The site on this target asks a binder to handle two kinds of surface at once. Its strands offer a greasy patch, built from Phe13, Val18 and Ile20 and continued by Ile16 in the neighbouring loop, while charged and polar residues crowd around it: Arg15 and Asp14 in the loop, His53 and Glu52 along one side, Glu64 and Lys68 on the strands. A binder has to cover the greasy part without leaving the charges unanswered. The target is a translation elongation factor-like protein, and the sequence used may be only one domain of it.

Target sequence: MANKKIGTITHFFDRISVGIIKLDGKLKVGDKVRIQGGTTNFEQEISEIQFEHESIPEGKKSQEVGVKVIERVREGDIVYIL

The binder is an antibody Fv, a heavy-chain and a light-chain variable domain. Residues are counted straight along each chain from its first residue, not in an antibody numbering scheme.

Starting design: VH: EVQLVESGGGLIQPGGSLRLSCAASGFTFSSYEMSWVRQAPGKGLEWVSVITAAGRILYADSVKGRFTISRDNSKNTLYLQMSSLRAEDTAVYYCARENFNILLYWGQGTMVTVSS VL: DIQMTQSPFTLSASVGDRVTITCRASQSISKYLNWYQQKPGKAPKLLIYAASKLESGVPSRFSGSESGTDFTLTISSLQPEDFATYYCQQSYDSYLTFGQGTKVEIK

In this design heavy-chain Phe100, in CDR-H3, covers much of the greasy patch, and light-chain Tyr32 lies against His11 and Phe13. Heavy-chain Glu98 forms a salt bridge with target Arg15, and light-chain Lys31 forms one with target Glu64. Nothing here has been tested at the bench: the structures and the effects on binding all come from computation. Each mutant below is compared with the parent, meaning the best design so far.

The light-chain Tyr49Arg mutant is annotated, by prediction, as affinity-preserving, and the parent stays as it is. Position 49 is a framework residue beside target His53. The parent's tyrosine lies against that histidine; the arginine hydrogen-bonds to it instead. Heavy-chain Phe100 also shifts, touching His53 but leaving Ile20 and Gly66. One polar contact for one aromatic contact may be an even trade here.

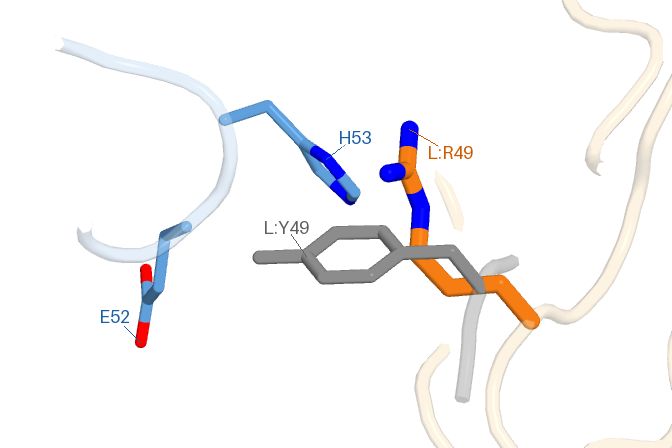
Light-chain Tyr49Arg beside target Glu52 and His53, with the old side chain in gray, the new one in orange and the target's residues in blue. These views use one predicted model apiece and draw its polar contacts as dashes; the discussion ignores those that don't recur across predictions.

Once the heavy-chain Glu33Met/Phe100Ile replacements are adopted, the binder is predicted to bind the target more loosely, so the parent is kept. Glu33 sits in CDR-H1 against target Ile16, and Met33 still touches it. Phe100 spans Phe13, Ile16, Val18, Ile20, Gln50 and Gly66, whereas Ile100 reaches only Phe13, Val18 and Gln50. Heavy-chain Glu98 also loses its salt bridge with Arg15. The smaller side chain at 100 probably covers less of the patch, but the two replacements come together and their shares cannot be separated.

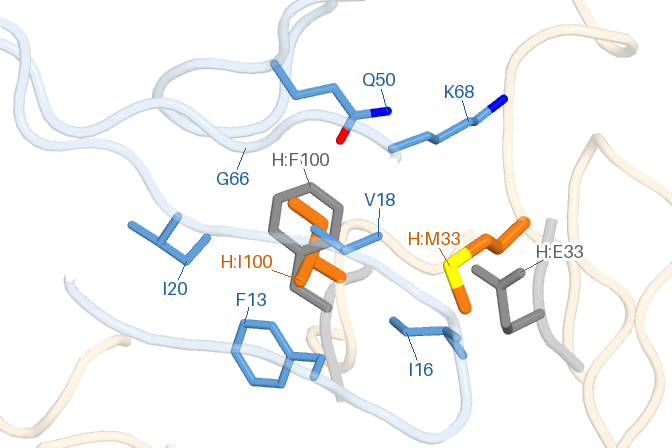
Heavy-chain Phe100Ile and Glu33Met, with target Phe13, Ile16, Val18, Ile20, Gln50, Gly66 and Lys68.

With heavy-chain Asn101Tyr, the association of this binder with the target seems, in the model, to improve, and this mutant becomes the new parent. Position 101 is in CDR-H3, where loop and greasy patch meet. The asparagine touches Phe13 and hydrogen-bonds to Arg15. The tyrosine lies against Phe13, Arg15 and Ile16, and its side chain hydrogen-bonds to the backbone of Asp14 and Arg15. A large aromatic ring with a polar hydroxyl plausibly suits a spot that is part greasy and part polar.

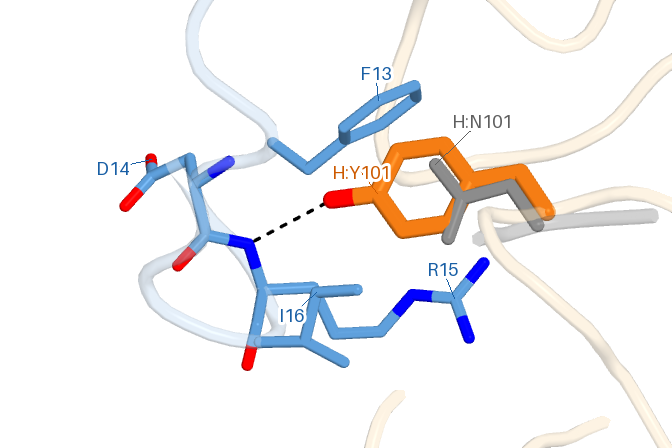
Heavy-chain Asn101Tyr, with target Phe13, Asp14, Arg15 and Ile16.

For the light-chain Leu96Glu mutant, the predicted binding outlook is likely negative, and the parent carries on. Leu96, in CDR-L3, makes only marginal contact with target Arg15. Glu96 forms a salt bridge with that arginine, as opposite charges should. Meanwhile the side chain of light-chain Ser94 gives up its hydrogen bond to the backbone of Arg15. The contacts do not really explain the decline: a visible gain in charge pairing is simply not matched by a better prediction.

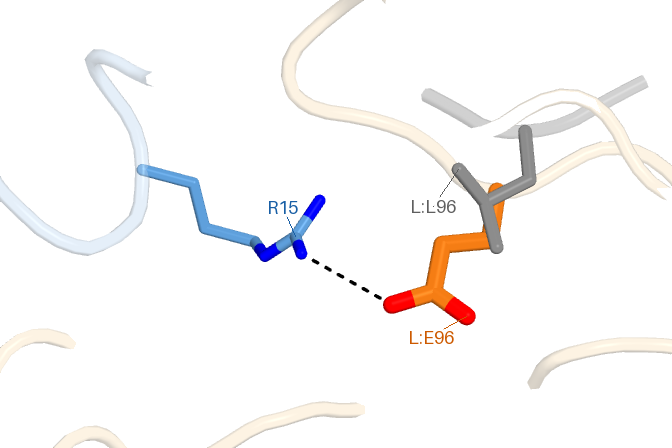
Light-chain Leu96Glu, facing target Arg15.

Under light-chain Tyr32Val, the predicted affinity of this binder moves sharply downward, and the mutant is dropped. Tyr32, in CDR-L1, lies against target His11 and Phe13; Val32 keeps Phe13 but loses His11. The disturbance spreads to the heavy chain, where Phe100 lets go of Phe13 and Ile16 and Thr52 leaves Arg15. New contacts appear too, including a salt bridge from Glu33 to Lys68, without rescuing the prediction. Valine is small and has no ring, so it probably cannot fill the space that tyrosine does.

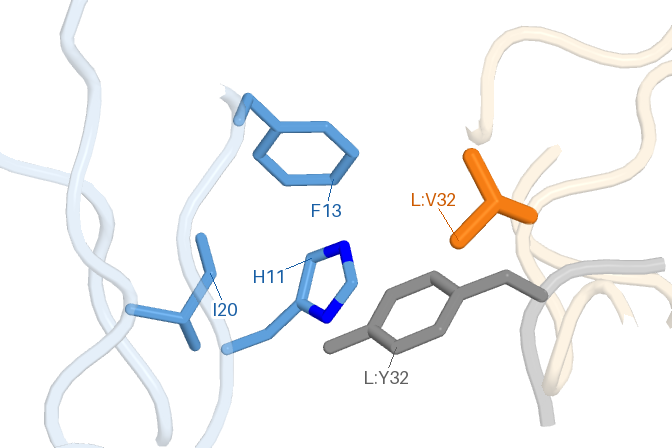
Light-chain Tyr32Val, with target His11, Phe13 and Ile20.

The heavy-chain Tyr101Glu mutant is annotated in the prediction as affinity-lowering, and the parent stands. Tyr101 touches Phe13, Arg15 and Ile16 and hydrogen-bonds to the loop backbone. Glu101 forms a salt bridge with Arg15 and still touches Phe13, but it leaves Ile16 and gives up both backbone hydrogen bonds. Charge alone seems a poor substitute for the ring, perhaps because a carboxylate has little to offer the greasy neighbours.

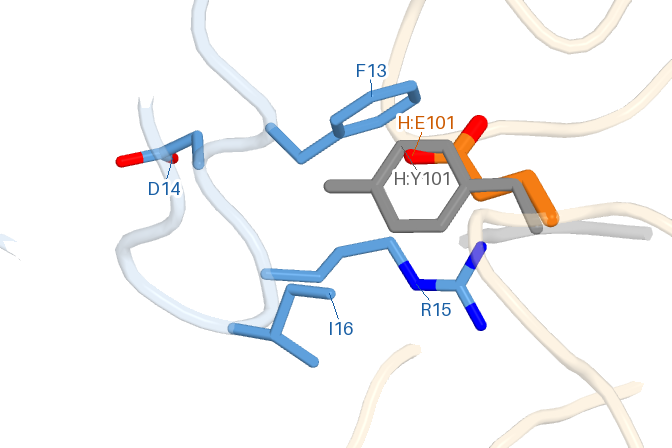
Heavy-chain Tyr101Glu, with target Phe13, Asp14, Arg15 and Ile16.

Once the heavy-chain Ile102Val replacement is adopted, the binder is predicted to bind the target more loosely, and the parent remains. Ile102, in CDR-H3, only grazes target His53, while Val102 lies properly against it. The loss appears elsewhere: Phe100 leaves Phe13 and Ile16, and Thr52 leaves Arg15, the same shift seen with Val32 in the light chain. Ile102 may matter more for supporting the loop than for its own contact, since a slightly smaller side chain there coincides with a displaced Phe100.

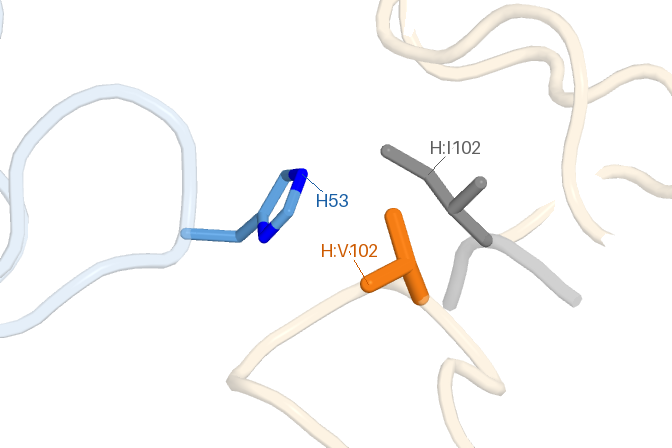
Heavy-chain Ile102Val, beside target His53.

With light-chain Tyr32Gly/Glu55Ser, the association of this binder with the target seems, by prediction, to deteriorate badly, so the parent is retained. Tyr32 covers His11 and Phe13, and Glu55, in CDR-L2, hydrogen-bonds to His53. Neither Gly32 nor Ser55 holds a steady contact with the target. The light chain also loses two salt bridges, Lys31 with Glu64 and Lys53 with Glu52. Glycine has no side chain with which to cover the patch, a likely part of the cost, though the pair leaves the share of Glu55Ser open.

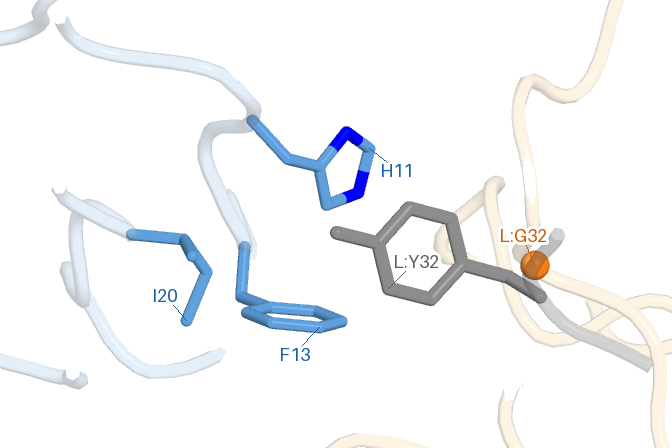
Light-chain Tyr32Gly, with target His11, Phe13 and Ile20.

For the mutant joining heavy-chain Thr52Val with light-chain Tyr49Ser, the predicted binding outlook is likely neutral, and the parent is unchanged. Thr52, in CDR-H2, lies against target Arg15; Val52 does the same and adds Ile16. On the other side, Tyr49 lies against His53, while Ser49 has only a slight touch left. A small greasy gain may offset a small aromatic loss, but the two are not tested apart.

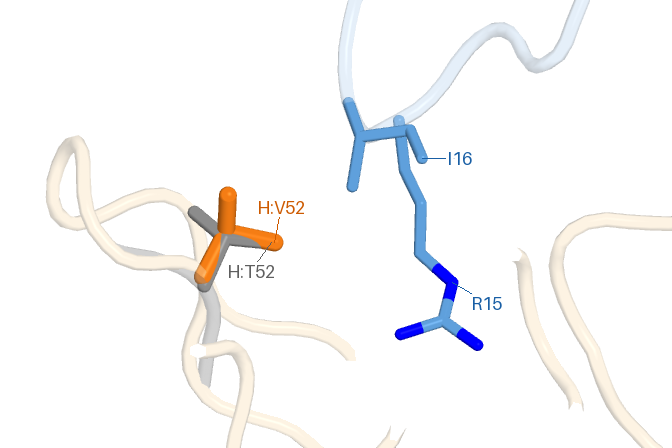
Heavy-chain Thr52Val, with target Arg15 and Ile16.

Under heavy-chain Leu104Phe, the predicted affinity of this binder does not move, and the parent is kept. Leu104 is near the end of CDR-H3 and has marginal contact with target His53. Phe104 lies squarely against it, while Phe100 loses Gly66 and the side chain of light-chain Ser94 loses its hydrogen bond to the backbone of Arg15. The extra aromatic contact may just balance these losses. That Ser94 hydrogen bond also vanishes with Glu96, so its loss alone is a weak explanation for that mutant's decline.

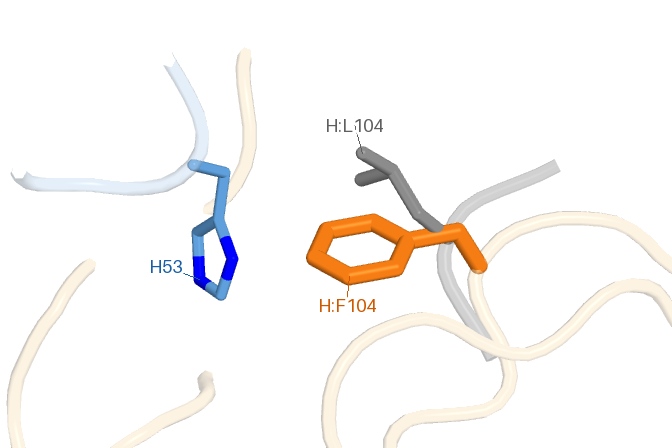
Heavy-chain Leu104Phe, beside target His53.

The heavy-chain Tyr101Arg mutant is annotated, again by prediction, as strongly affinity-lowering, and the parent holds its place. Tyr101 has its contacts with Phe13, Arg15 and Ile16 and its hydrogen bonds to the loop backbone. For Arg101 the model cannot settle on a reliable placement, so no new contacts can be read. A likely reason is charge: a positive side chain is being put where the target already presents Arg15.

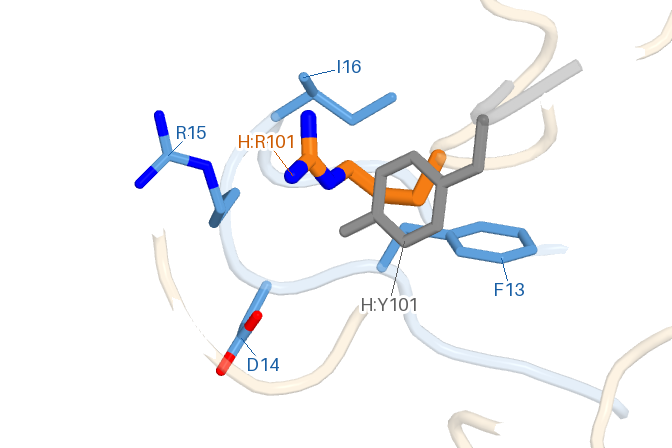
Heavy-chain Tyr101Arg, with target Phe13, Asp14, Arg15 and Ile16.

Once heavy-chain Val50Leu and light-chain Ser94Asn are adopted together, the binder is predicted to bind the target more loosely, and the parent stays. Leu50, in CDR-H2, still lies against Arg15 as Val50 does. In CDR-L3, Asn94 gains contact and a hydrogen bond with Asp14 and keeps its side-chain hydrogen bond to the backbone of Arg15, but the bond from its own backbone to Arg15 is gone. Phe100 again leaves Phe13 and Ile16, which probably costs more than Asn94 gains. Which replacement is responsible remains unknown.

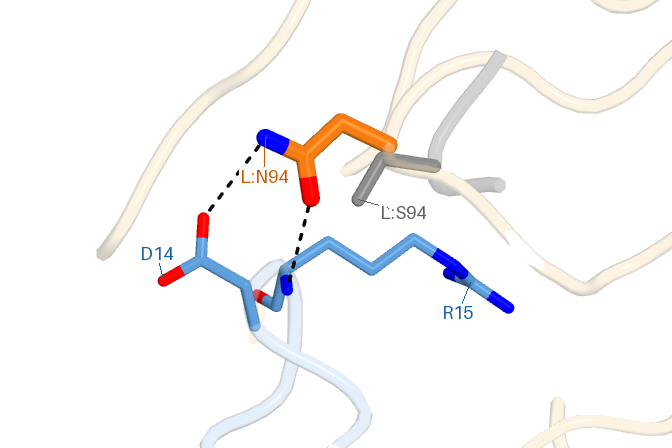
Light-chain Ser94Asn, with target Asp14 and Arg15.

With heavy-chain Ala54Glu, the association of this binder with the target seems, in the prediction, to improve, and the mutant becomes the new parent. Ala54, in CDR-H2, has no steady contact with the target. Glu54 forms a salt bridge with Lys68, while heavy-chain Glu33 loses its contact with Ile16. An acid facing a lysine is a natural match, and here it fills a position that was doing no work at the interface.

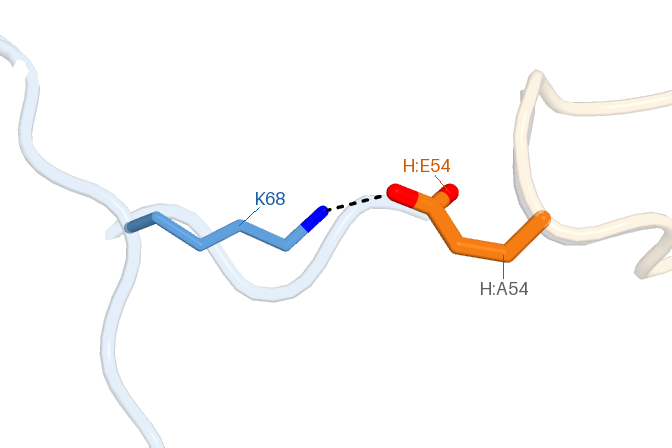
Heavy-chain Ala54Glu, facing target Lys68.

For the heavy-chain Asn99Arg/Tyr101Arg mutant, the predicted binding outlook is likely negative, and strongly so; the parent is retained. Asn99 hydrogen-bonds to His53, and Tyr101 holds the loop and Phe13. Neither arginine receives a trustworthy placement. Two added positive charges near Arg15 are a plausible problem, and Arg101 alone already fares very poorly, so the contribution of Arg99 cannot be told.

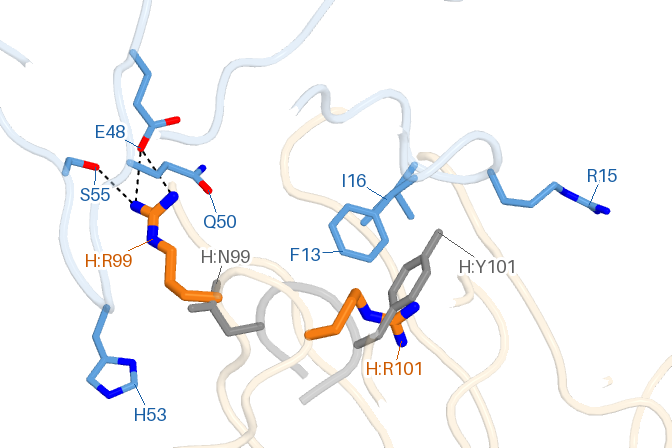
Heavy-chain Tyr101Arg and Asn99Arg, with target Phe13, Arg15, Ile16, Glu48, Gln50, His53 and Ser55.

Under heavy-chain Phe100Leu with light-chain Leu96Glu, the predicted affinity of this binder moves upward, and the mutant replaces the parent. Leu100 keeps Phe13 and Val18 but gives up Ile16, Gln50 and Gly66. Glu96 forms its salt bridge with Arg15, and heavy-chain Glu33 regains Ile16. Asn99 loses its hydrogen bond to His53, and light-chain Lys53 loses its salt bridge with Glu52. Glu96 alone looked unfavorable in an earlier parent, without Glu54, so its value seems to depend on its surroundings. Leu100 is never tried alone, and the gain belongs to the pair.

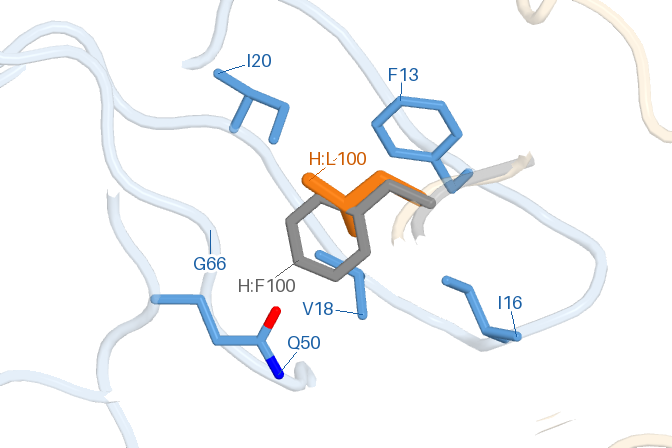
Heavy-chain Phe100Leu, with target Phe13, Ile16, Val18, Ile20, Gln50 and Gly66.

This last mutant is the best overall. It carries heavy-chain Ala54Glu, Phe100Leu and Asn101Tyr and light-chain Leu96Glu, and it is predicted to bind far better than the starting design, with an interface the model places confidently.

Final design: VH: EVQLVESGGGLIQPGGSLRLSCAASGFTFSSYEMSWVRQAPGKGLEWVSVITAEGRILYADSVKGRFTISRDNSKNTLYLQMSSLRAEDTAVYYCARENLYILLYWGQGTMVTVSS VL: DIQMTQSPFTLSASVGDRVTITCRASQSISKYLNWYQQKPGKAPKLLIYAASKLESGVPSRFSGSESGTDFTLTISSLQPEDFATYYCQQSYDSYETFGQGTKVEIK

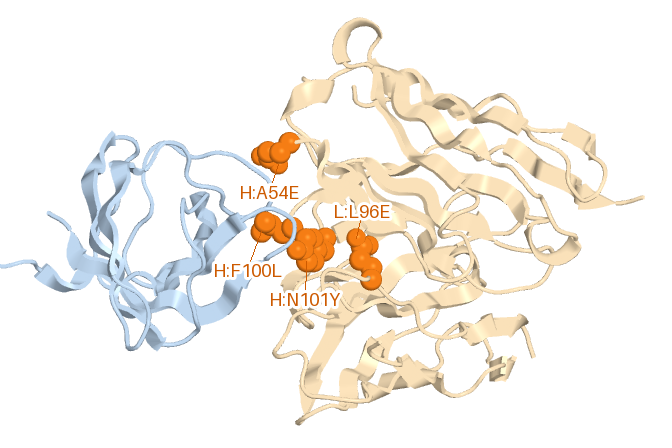
The whole final complex, target in pale blue and binder in pale orange, with the side chains that differ from the start as orange spheres.

What the predictions favor is a greasy, aromatic center with acids around it. Heavy-chain 101 wants tyrosine: asparagine and glutamate rank lower, and arginine far lower. Light-chain 32 also wants its tyrosine, since valine fails badly, as does glycine in a pair. Heavy-chain 100 needs a greasy side chain on Phe13 and Val18; leucine works beside Glu96, while isoleucine is seen only in a losing pair with Met33. Ile102 is best left alone.

Acids pay where they meet a basic partner without displacing something better. Glu54 opposite Lys68 is the clearest case; Glu96 opposite Arg15 helps only in company, and Glu101 makes the same kind of bridge at the tyrosine's expense. A salt bridge is therefore no guarantee. Three losing mutants gain one from Glu33 to Lys68 while Phe100 slips off Phe13 and Ile16, so the greasy contacts deserve checking whenever a new charge pair appears.

Light-chain 49 and heavy-chain 104, at the His53 edge, look tolerant, though Ser49 is tested only beside Val52. Positions 50 and 94 remain unresolved, because they change only together. Above all, the predictions advise against arginine at heavy-chain 101, next to the target's own Arg15.